A nanobody against bacterial ribosomal protein uS15

Target, small ribosomal subunit protein uS15: MLTQKAKEKVIEQHKIHETDSGSSEVQVALLSEEILRLISHLKKHPKDFSSKRGLLRQVAKRRTLLAYLKHESPKRYVALAKKLGIKAA

Starting binder, a 117-residue nanobody: DVQLVESGGGVVQPGGSLRLSCVASGYTISDLITGWYRQAPGKEREKVAHIFLTGTTNYADSAKGRFTISRDESKNTVYLQMNSLRPEDTAAYYCRAFLGSRGRAYWGQGTLVTVSS

Modelled complex:
């Protein structure tokens, strides 16, 4: 789980405007950080199946949000994909 | 696939309140990105509020501080609580759900809200 300070940092780095704390881009960024945390945790604790289920849920949520952004605003989707280093499709 | 049924529209005086309901079927509402849109006569349909599958909410500037989106997973229902209603809030209000596995949005039939003195 990200700390409140870490969440605020991610929000600041990805917001669309000064008050943007809930956009698709911000949510994808927060999920991406939690996914990385869970991956690192699971490298150390590979039999923590509860965390593995959590990782799979977060990956599915991120995929849905990316699909939503692509549907709503292809230009914003491409920009986010580039920023995150993922293939724009 | 996803069926959405809105209710709760009506005629209210300025300053009044209404709560709109949108009952979803076909999928659990926590797996959907849901929201409310509105379309006033002669205007384009505009976003009012969204609630994401993460629980995060987002509001249009015109709705902030007056409207609250929420959901009740036990009833598979999304709500829009509208307070301090103004004549410019008069519109048809539509529930929308986005299903990630299909990459598409689904719409309800709409419920009419009229704010007049």
């Amino acid at each position: 789980m990200l700390t409140q300070k870490a969440k605020e940092k991610v929000i600041e780095q990805h917001k669309i405007h000064e008050t943007d704390s809930g956009s698709s881009e911000v949510q994808v960024a927060l999920l991406s950080e939690e996914i990385l945390r869970l991956i690192s945790h699971l490298k150390k604790h590979p039999k923590d199946f509860s965390s593995k289920r959590g990782l799979l849920r977060q990956v599915a949520k991120r995929r849905t949000l990316l699909a939503y952004l692509k549907h709503e605003s292809p230009k914003r989707y491409v920009a986010l994909a580039k920023k995150l280093g993922i293939k724009a499709a | 696939d996803v069926q959405l049924v809105e209710s709760g529209g009506g005629v209210v005086q300025p300053g009044g309140s209404l709560r709109l309901s949108c009952v979803a079927s076909g999928y659990t509402i926590s797996d959907l990105i849901t929201g409310w849109y509105r379309q006033a006569p002669g205007k384009e349909r505009e976003k009012v509020a969204h609630i994401f599958l993460t629980g995060t909410t987002n509001y249009a500037d015109s709705a902030k501080g007056r409207f609250t989106i929420s959901r009740d997973e036990s009833k598979n229902t999304v709500y829009l609580q509208m307070n301090s209603l103004r004549p410019e809030d008069t519109a048809a209000y539509y529930c929308r759900a986005f299903l990630g596995s299909r990459g598409r949005a689904y719409w309800g039939q709409g419920t009419l809200v009229t704010v007049s003195s």

Residues are numbered sequentially along each chain, not by an antibody scheme. The site on the target comprised a helical face running from K61 to R76, the helical residues S24 and Q27, and a loop including G22 and S23. At the start, the binder's CDR1 rested I33 on target Y68. In CDR2, F52 lay against target Q27, L65 and Y68, L53 against K61 and T64, and T56 against G22 and Q27, while T54 hydrogen-bonded to Q27. In CDR3, F98 covered target A67, Y68 and H71, and R96 formed a salt bridge with E72.

All structures and binding outcomes here were computed, not measured. Every edit was made in the binder, and each trial was built on and compared with the best design so far.

Trial 1. Once N58G was made, the predicted interaction with the target was strengthened. N58, in CDR2, had only grazed target G22 and S23, and glycine made no steady contact. Elsewhere, binder I33 reached target L65, F52 reached S23, and the framework residue K47 hydrogen-bonded to Y68. Removing the side chain may have let the binder settle closer. The edit was kept.

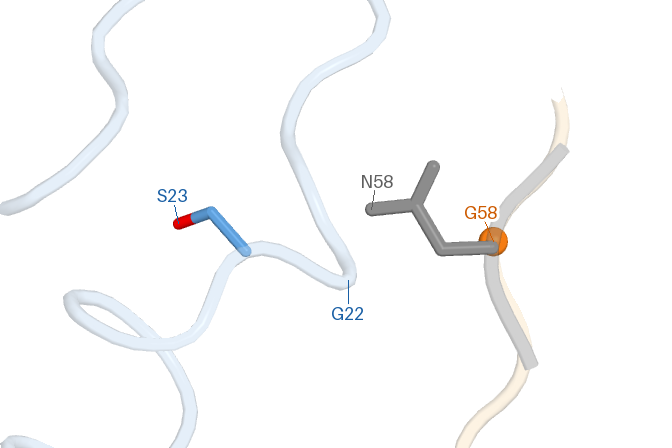
N58G beside target G22 and S23, with the old side chain gray, the new one orange and target residues blue. Each close-up shows one of several predicted models, with close polar atoms joined by dashes; the text goes by what most predictions agree on, which may be fewer bonds.

Trial 2. The next edit was R96K, and predicted binding worsened. Lysine retained the salt bridge from CDR3 to target E72, so the contacts did not explain the loss. The edit was dropped.

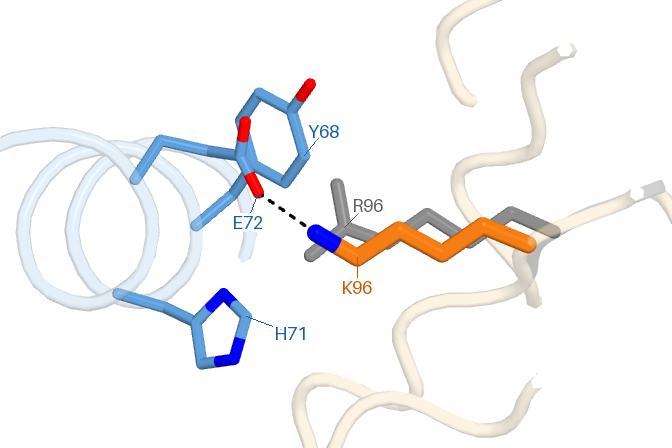
R96K with target Y68, H71 and E72.

Trial 3. Engineered in together, L53D, F98L and A105S loosened predicted binding. D53 still lay against target K61 and T64. L98 held target A67 and Y68 but lost H71, and S105 gave up alanine's faint touch on the same histidine. The backbone of binder G100 gained a hydrogen bond to target T64. Poorer coverage of H71 was one possible cause, though the edits could not be separated. None was kept.

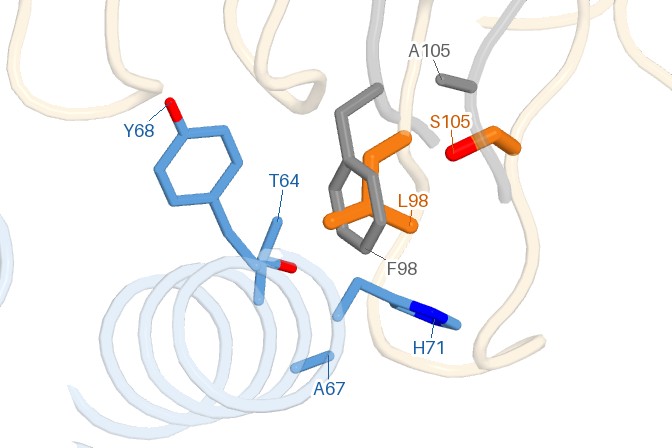
F98L and A105S with target T64, A67, Y68 and H71.

Trial 4. The T56V, G100S mutant was expected to bind far less avidly than the best design so far. Valine stayed against target Q27 but lacked the hydroxyl with which T56 had by now hydrogen-bonded to it, and binder T54 lost its bond to Q27 too. In CDR3, S100 bonded to target T64, which glycine had only brushed. The loss of polar anchoring at Q27 may have outweighed this and other new contacts. Both edits were discarded.

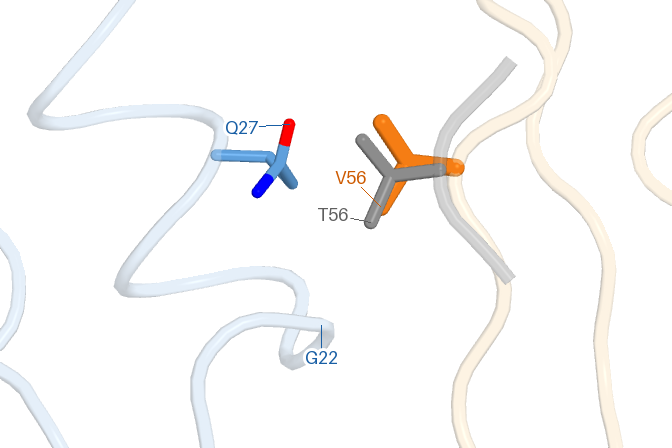
T56V with target G22 and Q27.

Trial 5. The F52V, G100E variant was predicted to lose much of its affinity, and it could not be placed reliably on the target. The F52 ring had spanned target S23, S24, Q27, L65 and Y68, a surface probably too broad for valine. Glutamate also brought bulk and charge near target T64 and A67, so either edit could have been responsible. Neither was retained.

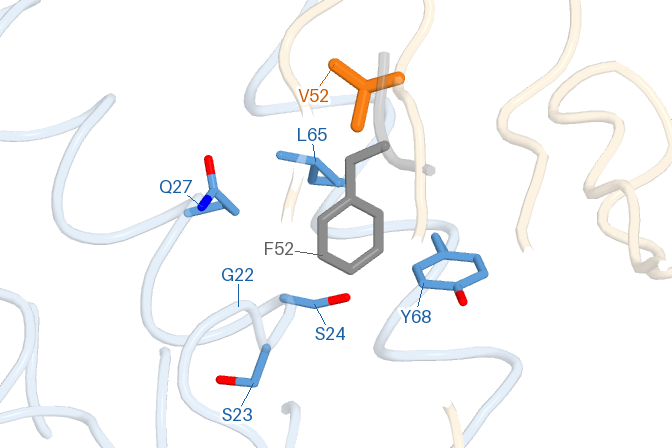
F52V with target S23, S24, Q27, L65 and Y68.

Trial 6. The binder carrying H50S and G100T fell far short of the best design so far in predicted binding. No trustworthy pose emerged. Binder H50 had only skimmed target G22, and G100 had skimmed T64 and A67, so lost contacts explained little. A branched side chain may have disturbed the CDR3 loop. The pair was set aside.

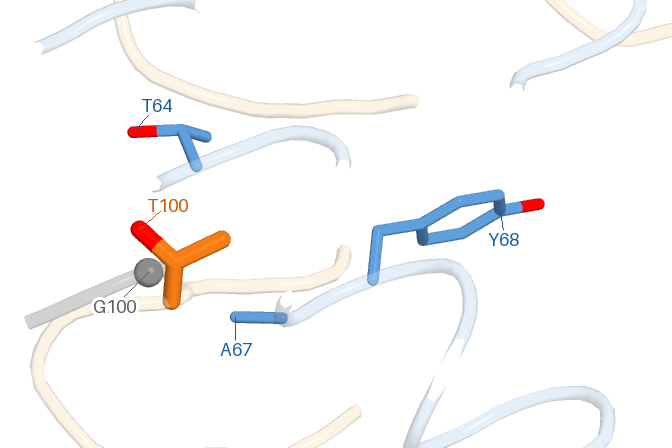
G100T with target T64, A67 and Y68.

Trial 7. Once G100S was made alone, the predicted interaction was undermined. Serine again nestled against target T64 and hydrogen-bonded to it, yet the added contact brought no benefit. Since every variant replacing G100 had fared worse, the loop may have needed the backbone freedom of glycine. The loss was smaller than in trial 4, suggesting that T56V had also cost something there. Glycine stayed.

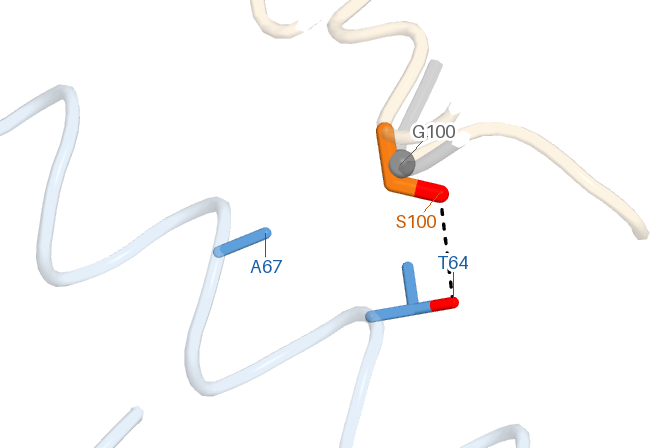
G100S with target T64 and A67.

Trial 8. With L53W, T54R and G103I, predicted binding worsened sharply, and no dependable complex was obtained. Binder L53 had rested on target K61 and T64, T54 had bonded to Q27 and touched L31, and G103 had grazed H71. Tryptophan may have crowded the helix, or arginine may have been repelled by target K61. All were dropped.

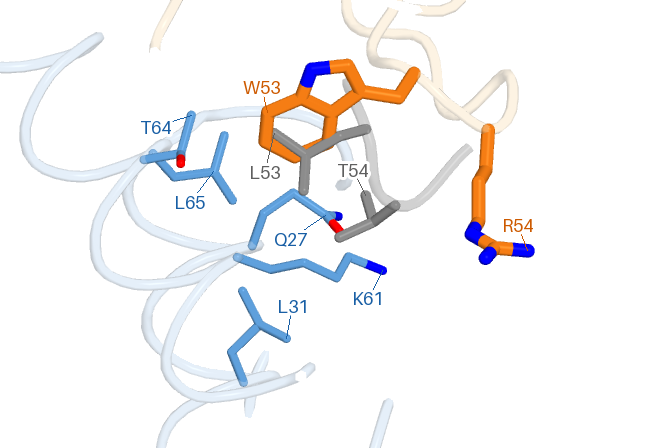
L53W and T54R with target Q27, L31, K61, T64 and L65.

Trial 9. Introduced by itself, T54D loosened predicted binding. Aspartate gave up threonine's contacts with target Q27 and L31 and came only into marginal contact with K61. Binder T56 also lost its bond to Q27. New hydrogen bonds from binder Y37, H50 and R96 apparently did not compensate for a carboxylate left without a firm partner. The edit was not kept.

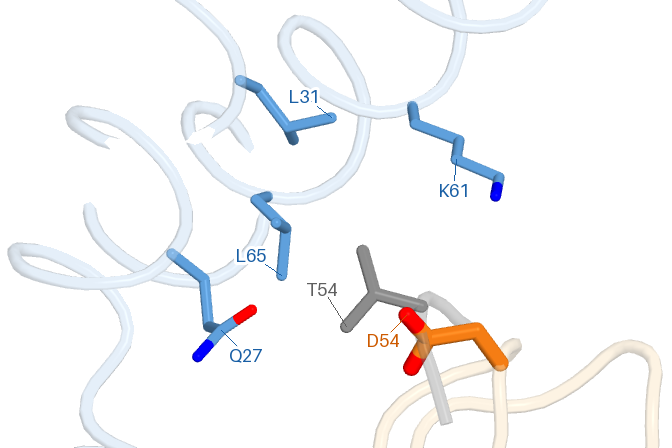
T54D with target Q27, L31, K61 and L65.

Trial 10. The I33L, L53G, G103R mutant was expected to bind far less avidly, and its position on the target was uncertain. The edits reshaped the side chain lying on target L65 and Y68, removed the one on K61 and T64, and added a long cation near H71. Weaker hydrophobic packing was a plausible but untested cause. None was adopted.

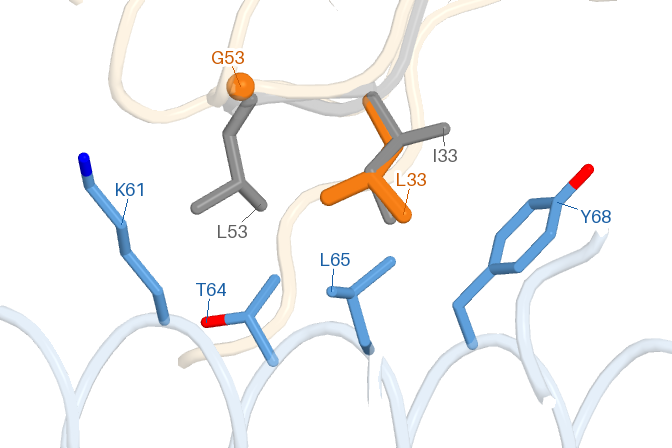
I33L and L53G, laid onto the earlier design's pose, with target K61, T64, L65 and Y68.

Trial 11. The T54D, R96K, G103Y variant was predicted to gain affinity. This time D54 formed a salt bridge with target K61, while K96 kept the bridge to E72 and added a hydrogen bond to H71. Where glycine had hardly met the target, Y103 lay across A67, K70 and H71 and bonded to the H71 backbone. Binder Y37 also bonded to target E72, although L53 drew back from the helix and I33 left L65. Because T54D and R96K had each been unfavorable alone, the tyrosine may have supported a pose that suited them, but it was never tested separately. All three edits were carried forward.

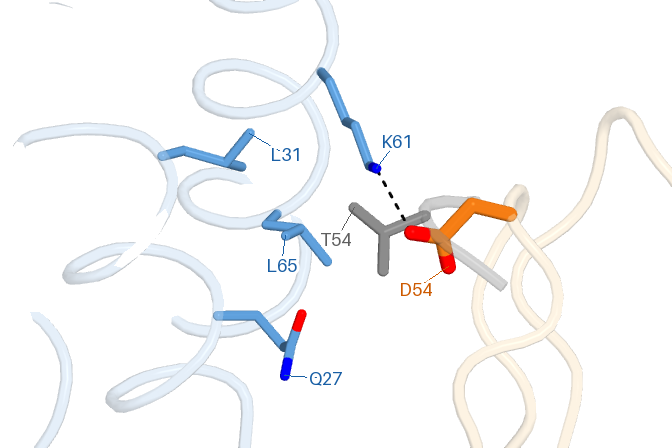
T54D with target Q27, L31, K61 and L65.

Trial 12. The binder carrying H50T, T57Y and Y103V greatly underperformed the best design so far in predicted binding. T50 lost the hydrogen bond that histidine now made to the backbone of target G22, and Y57 reached that glycine no better than threonine had. V103 merely brushed target A67, leaving K70 and H71. The shorter side chains at 50 and 103 probably could not bridge these gaps. The edits were discarded.

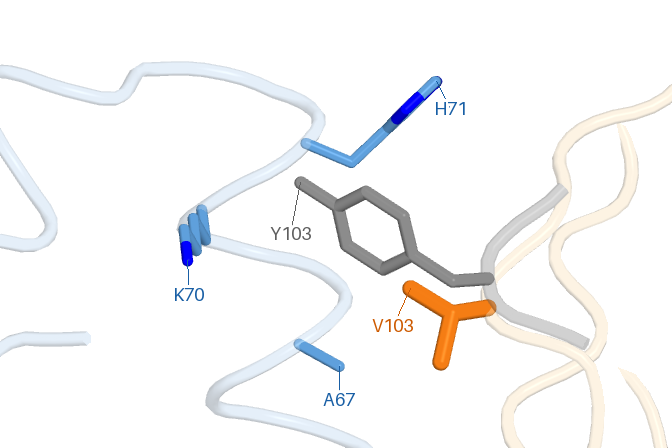
Y103V with target A67, K70 and H71.

Trial 13. Once F98I and Y103I were made, the predicted interaction was severely undermined. I98 still touched target A67, Y68 and H71, but I103 retained only A67, and the salt bridge from binder D54 to target K61 disappeared. Flat aromatic rings may have fitted this helical face better than branched aliphatic groups. Both aromatics stayed.

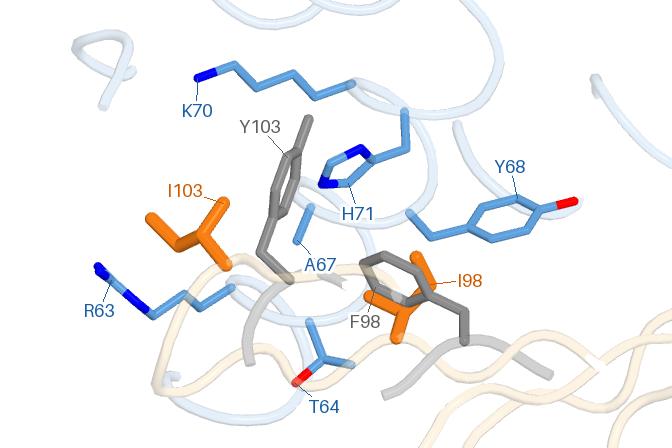
F98I and Y103I with target A67, Y68, K70 and H71.

Trial 14. Next came D54E, K96R and F98W, and predicted binding deteriorated greatly. No reliable pose remained. Each edit preserved charge or aromatic character but enlarged a side chain already in contact, facing target K61, E72 and Y68 respectively. The fit may have left little room for growth. None was kept.

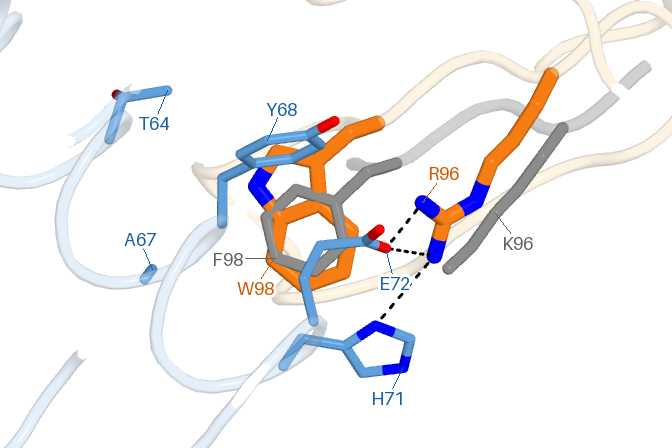
F98W and K96R with target A67, Y68, H71 and E72.

Trial 15. Engineered in together, D54Q, G58F and A105N greatly loosened predicted binding and left the pose unresolved. Glutamine removed the charge paired with target K61, phenylalanine put a large ring beside G22, and asparagine enlarged a residue near H71. Crowding at 58 would agree with trial 1, but the causes were not separable. All were dropped.

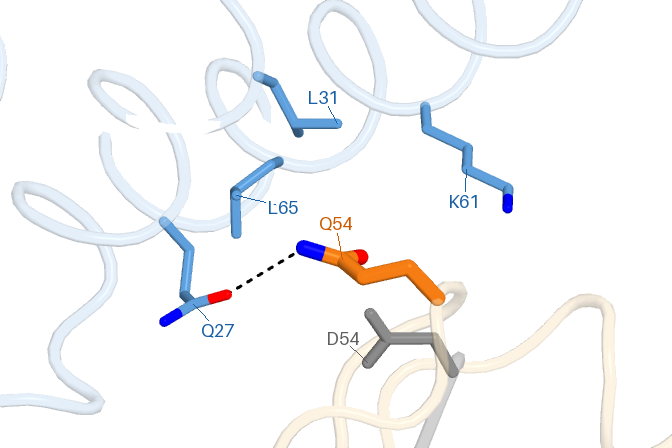
D54Q with target Q27, L31, K61 and L65.

Trial 16. The I33L mutant was expected to bind far less avidly. Leucine sat on target Y68 as isoleucine had, and binder A105 even gained contact with target H71. The contacts offered no explanation, although isoleucine's branching near the backbone may have helped to shape the binding surface. I33 was retained.

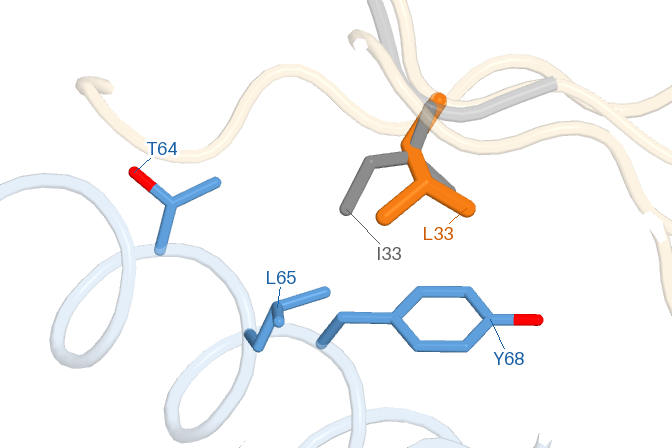
I33L with target T64, L65 and Y68.

Trial 17. The L53I, F98Y, Y103T variant was predicted to lose a great deal of affinity. I53 reached target K61 and T64, and Y98 hydrogen-bonded to E72 but left A67. T103 kept a backbone-mediated bond to target H71 without the ring's packing, and binder D54 lost its salt bridge. As in trials 12 and 13, a smaller residue at 103 accompanied a large loss, suggesting that the ring mattered. The set was discarded.

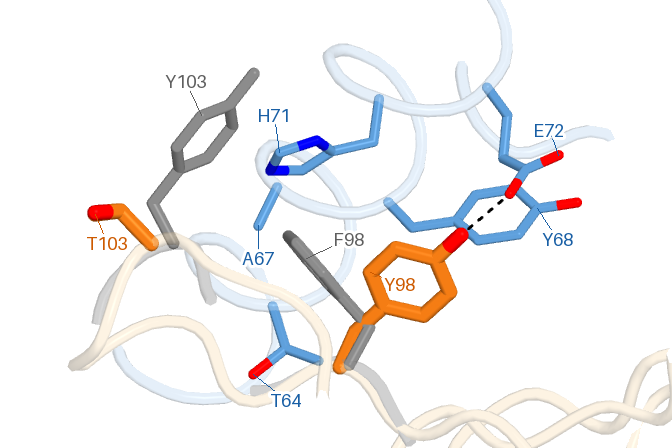
F98Y and Y103T, with the old binder laid onto the new pose, beside target A67, Y68, H71 and E72.

Trial 18. The binder carrying L53I and T56V outperformed the best design so far in predicted binding. Position 53 still only grazed target T64 and position 56 still leaned on Q27, so the contacts did not account for the gain. Unlike in trial 4, T56 had no hydrogen bond to Q27 to lose, which may have made the similarly shaped valine acceptable. Both edits were kept.

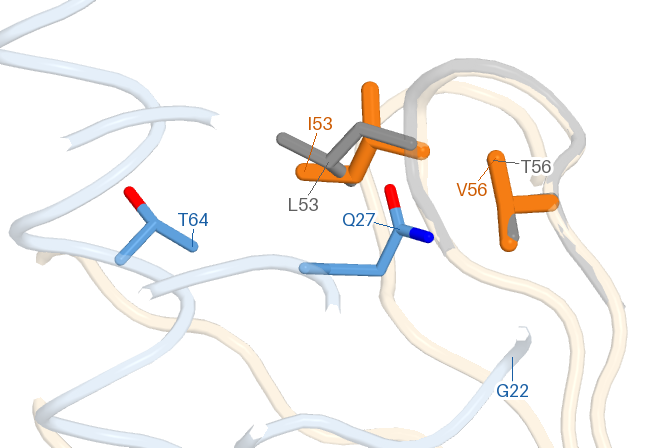
T56V and L53I with target G22, Q27 and T64.

Trial 19. Once I33L was made in this new background, the predicted interaction was undermined. Leucine again lay on target Y68, but binder K96 lost its hydrogen bond to target H71. With trial 16, this suggested that the precise shape of residue 33 mattered. The edit was dropped.

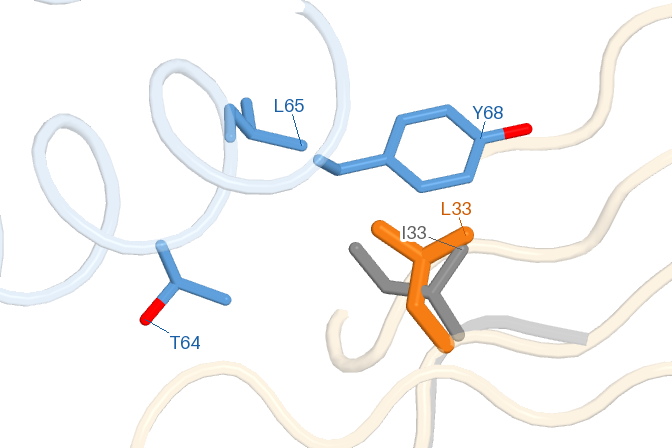
I33L with target T64, L65 and Y68.

The best design overall came from trial 18 and carried L53I, T54D, T56V, N58G, R96K and G103Y. It was predicted to bind far better than the starting nanobody, through a confidently modelled interface.

Final binder: DVQLVESGGGVVQPGGSLRLSCVASGYTISDLITGWYRQAPGKEREKVAHIFIDGVTGYADSAKGRFTISRDESKNTVYLQMNSLRPEDTAAYYCKAFLGSRYRAYWGQGTLVTVSS

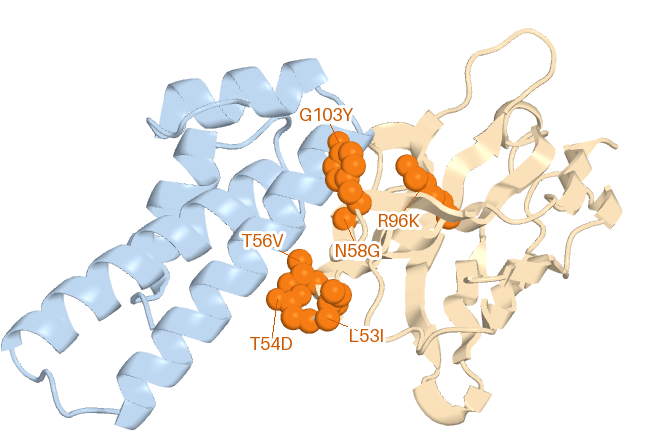
The final complex, with the target pale blue, the binder pale orange and side chains that differ from the start as orange spheres.

For this target, the predictions favored a hydrophobic core around its Y68, supplied by binder I33, F52 and F98, and a tyrosine at 103 lying across target A67, K70 and H71. Complementary charges flanked that core, with binder D54 facing target K61 and K96 facing E72, although these edits helped only in combination with G103Y. Branched aliphatic residues suited 53 and 56 in the final setting, and glycine suited 58 and 100. Binder H50 bonded to the backbone of target G22. The framework also took part: Y37 and K47 bonded to target Y68, Y37 also to E72, and binder D61 and K64 met target H17 and T19.

The predictions disfavored leucine at 33 and serine at 100 even as single edits. With less certainty, because the edits came in groups, they disfavored replacing the rings at 50, 52, 98 and 103, putting bulk at 53 or 58, and lengthening or neutralizing D54. Above all, they favored a good overall fit, since an added hydrogen bond or a conservative substitution often left the design predicted to bind worse.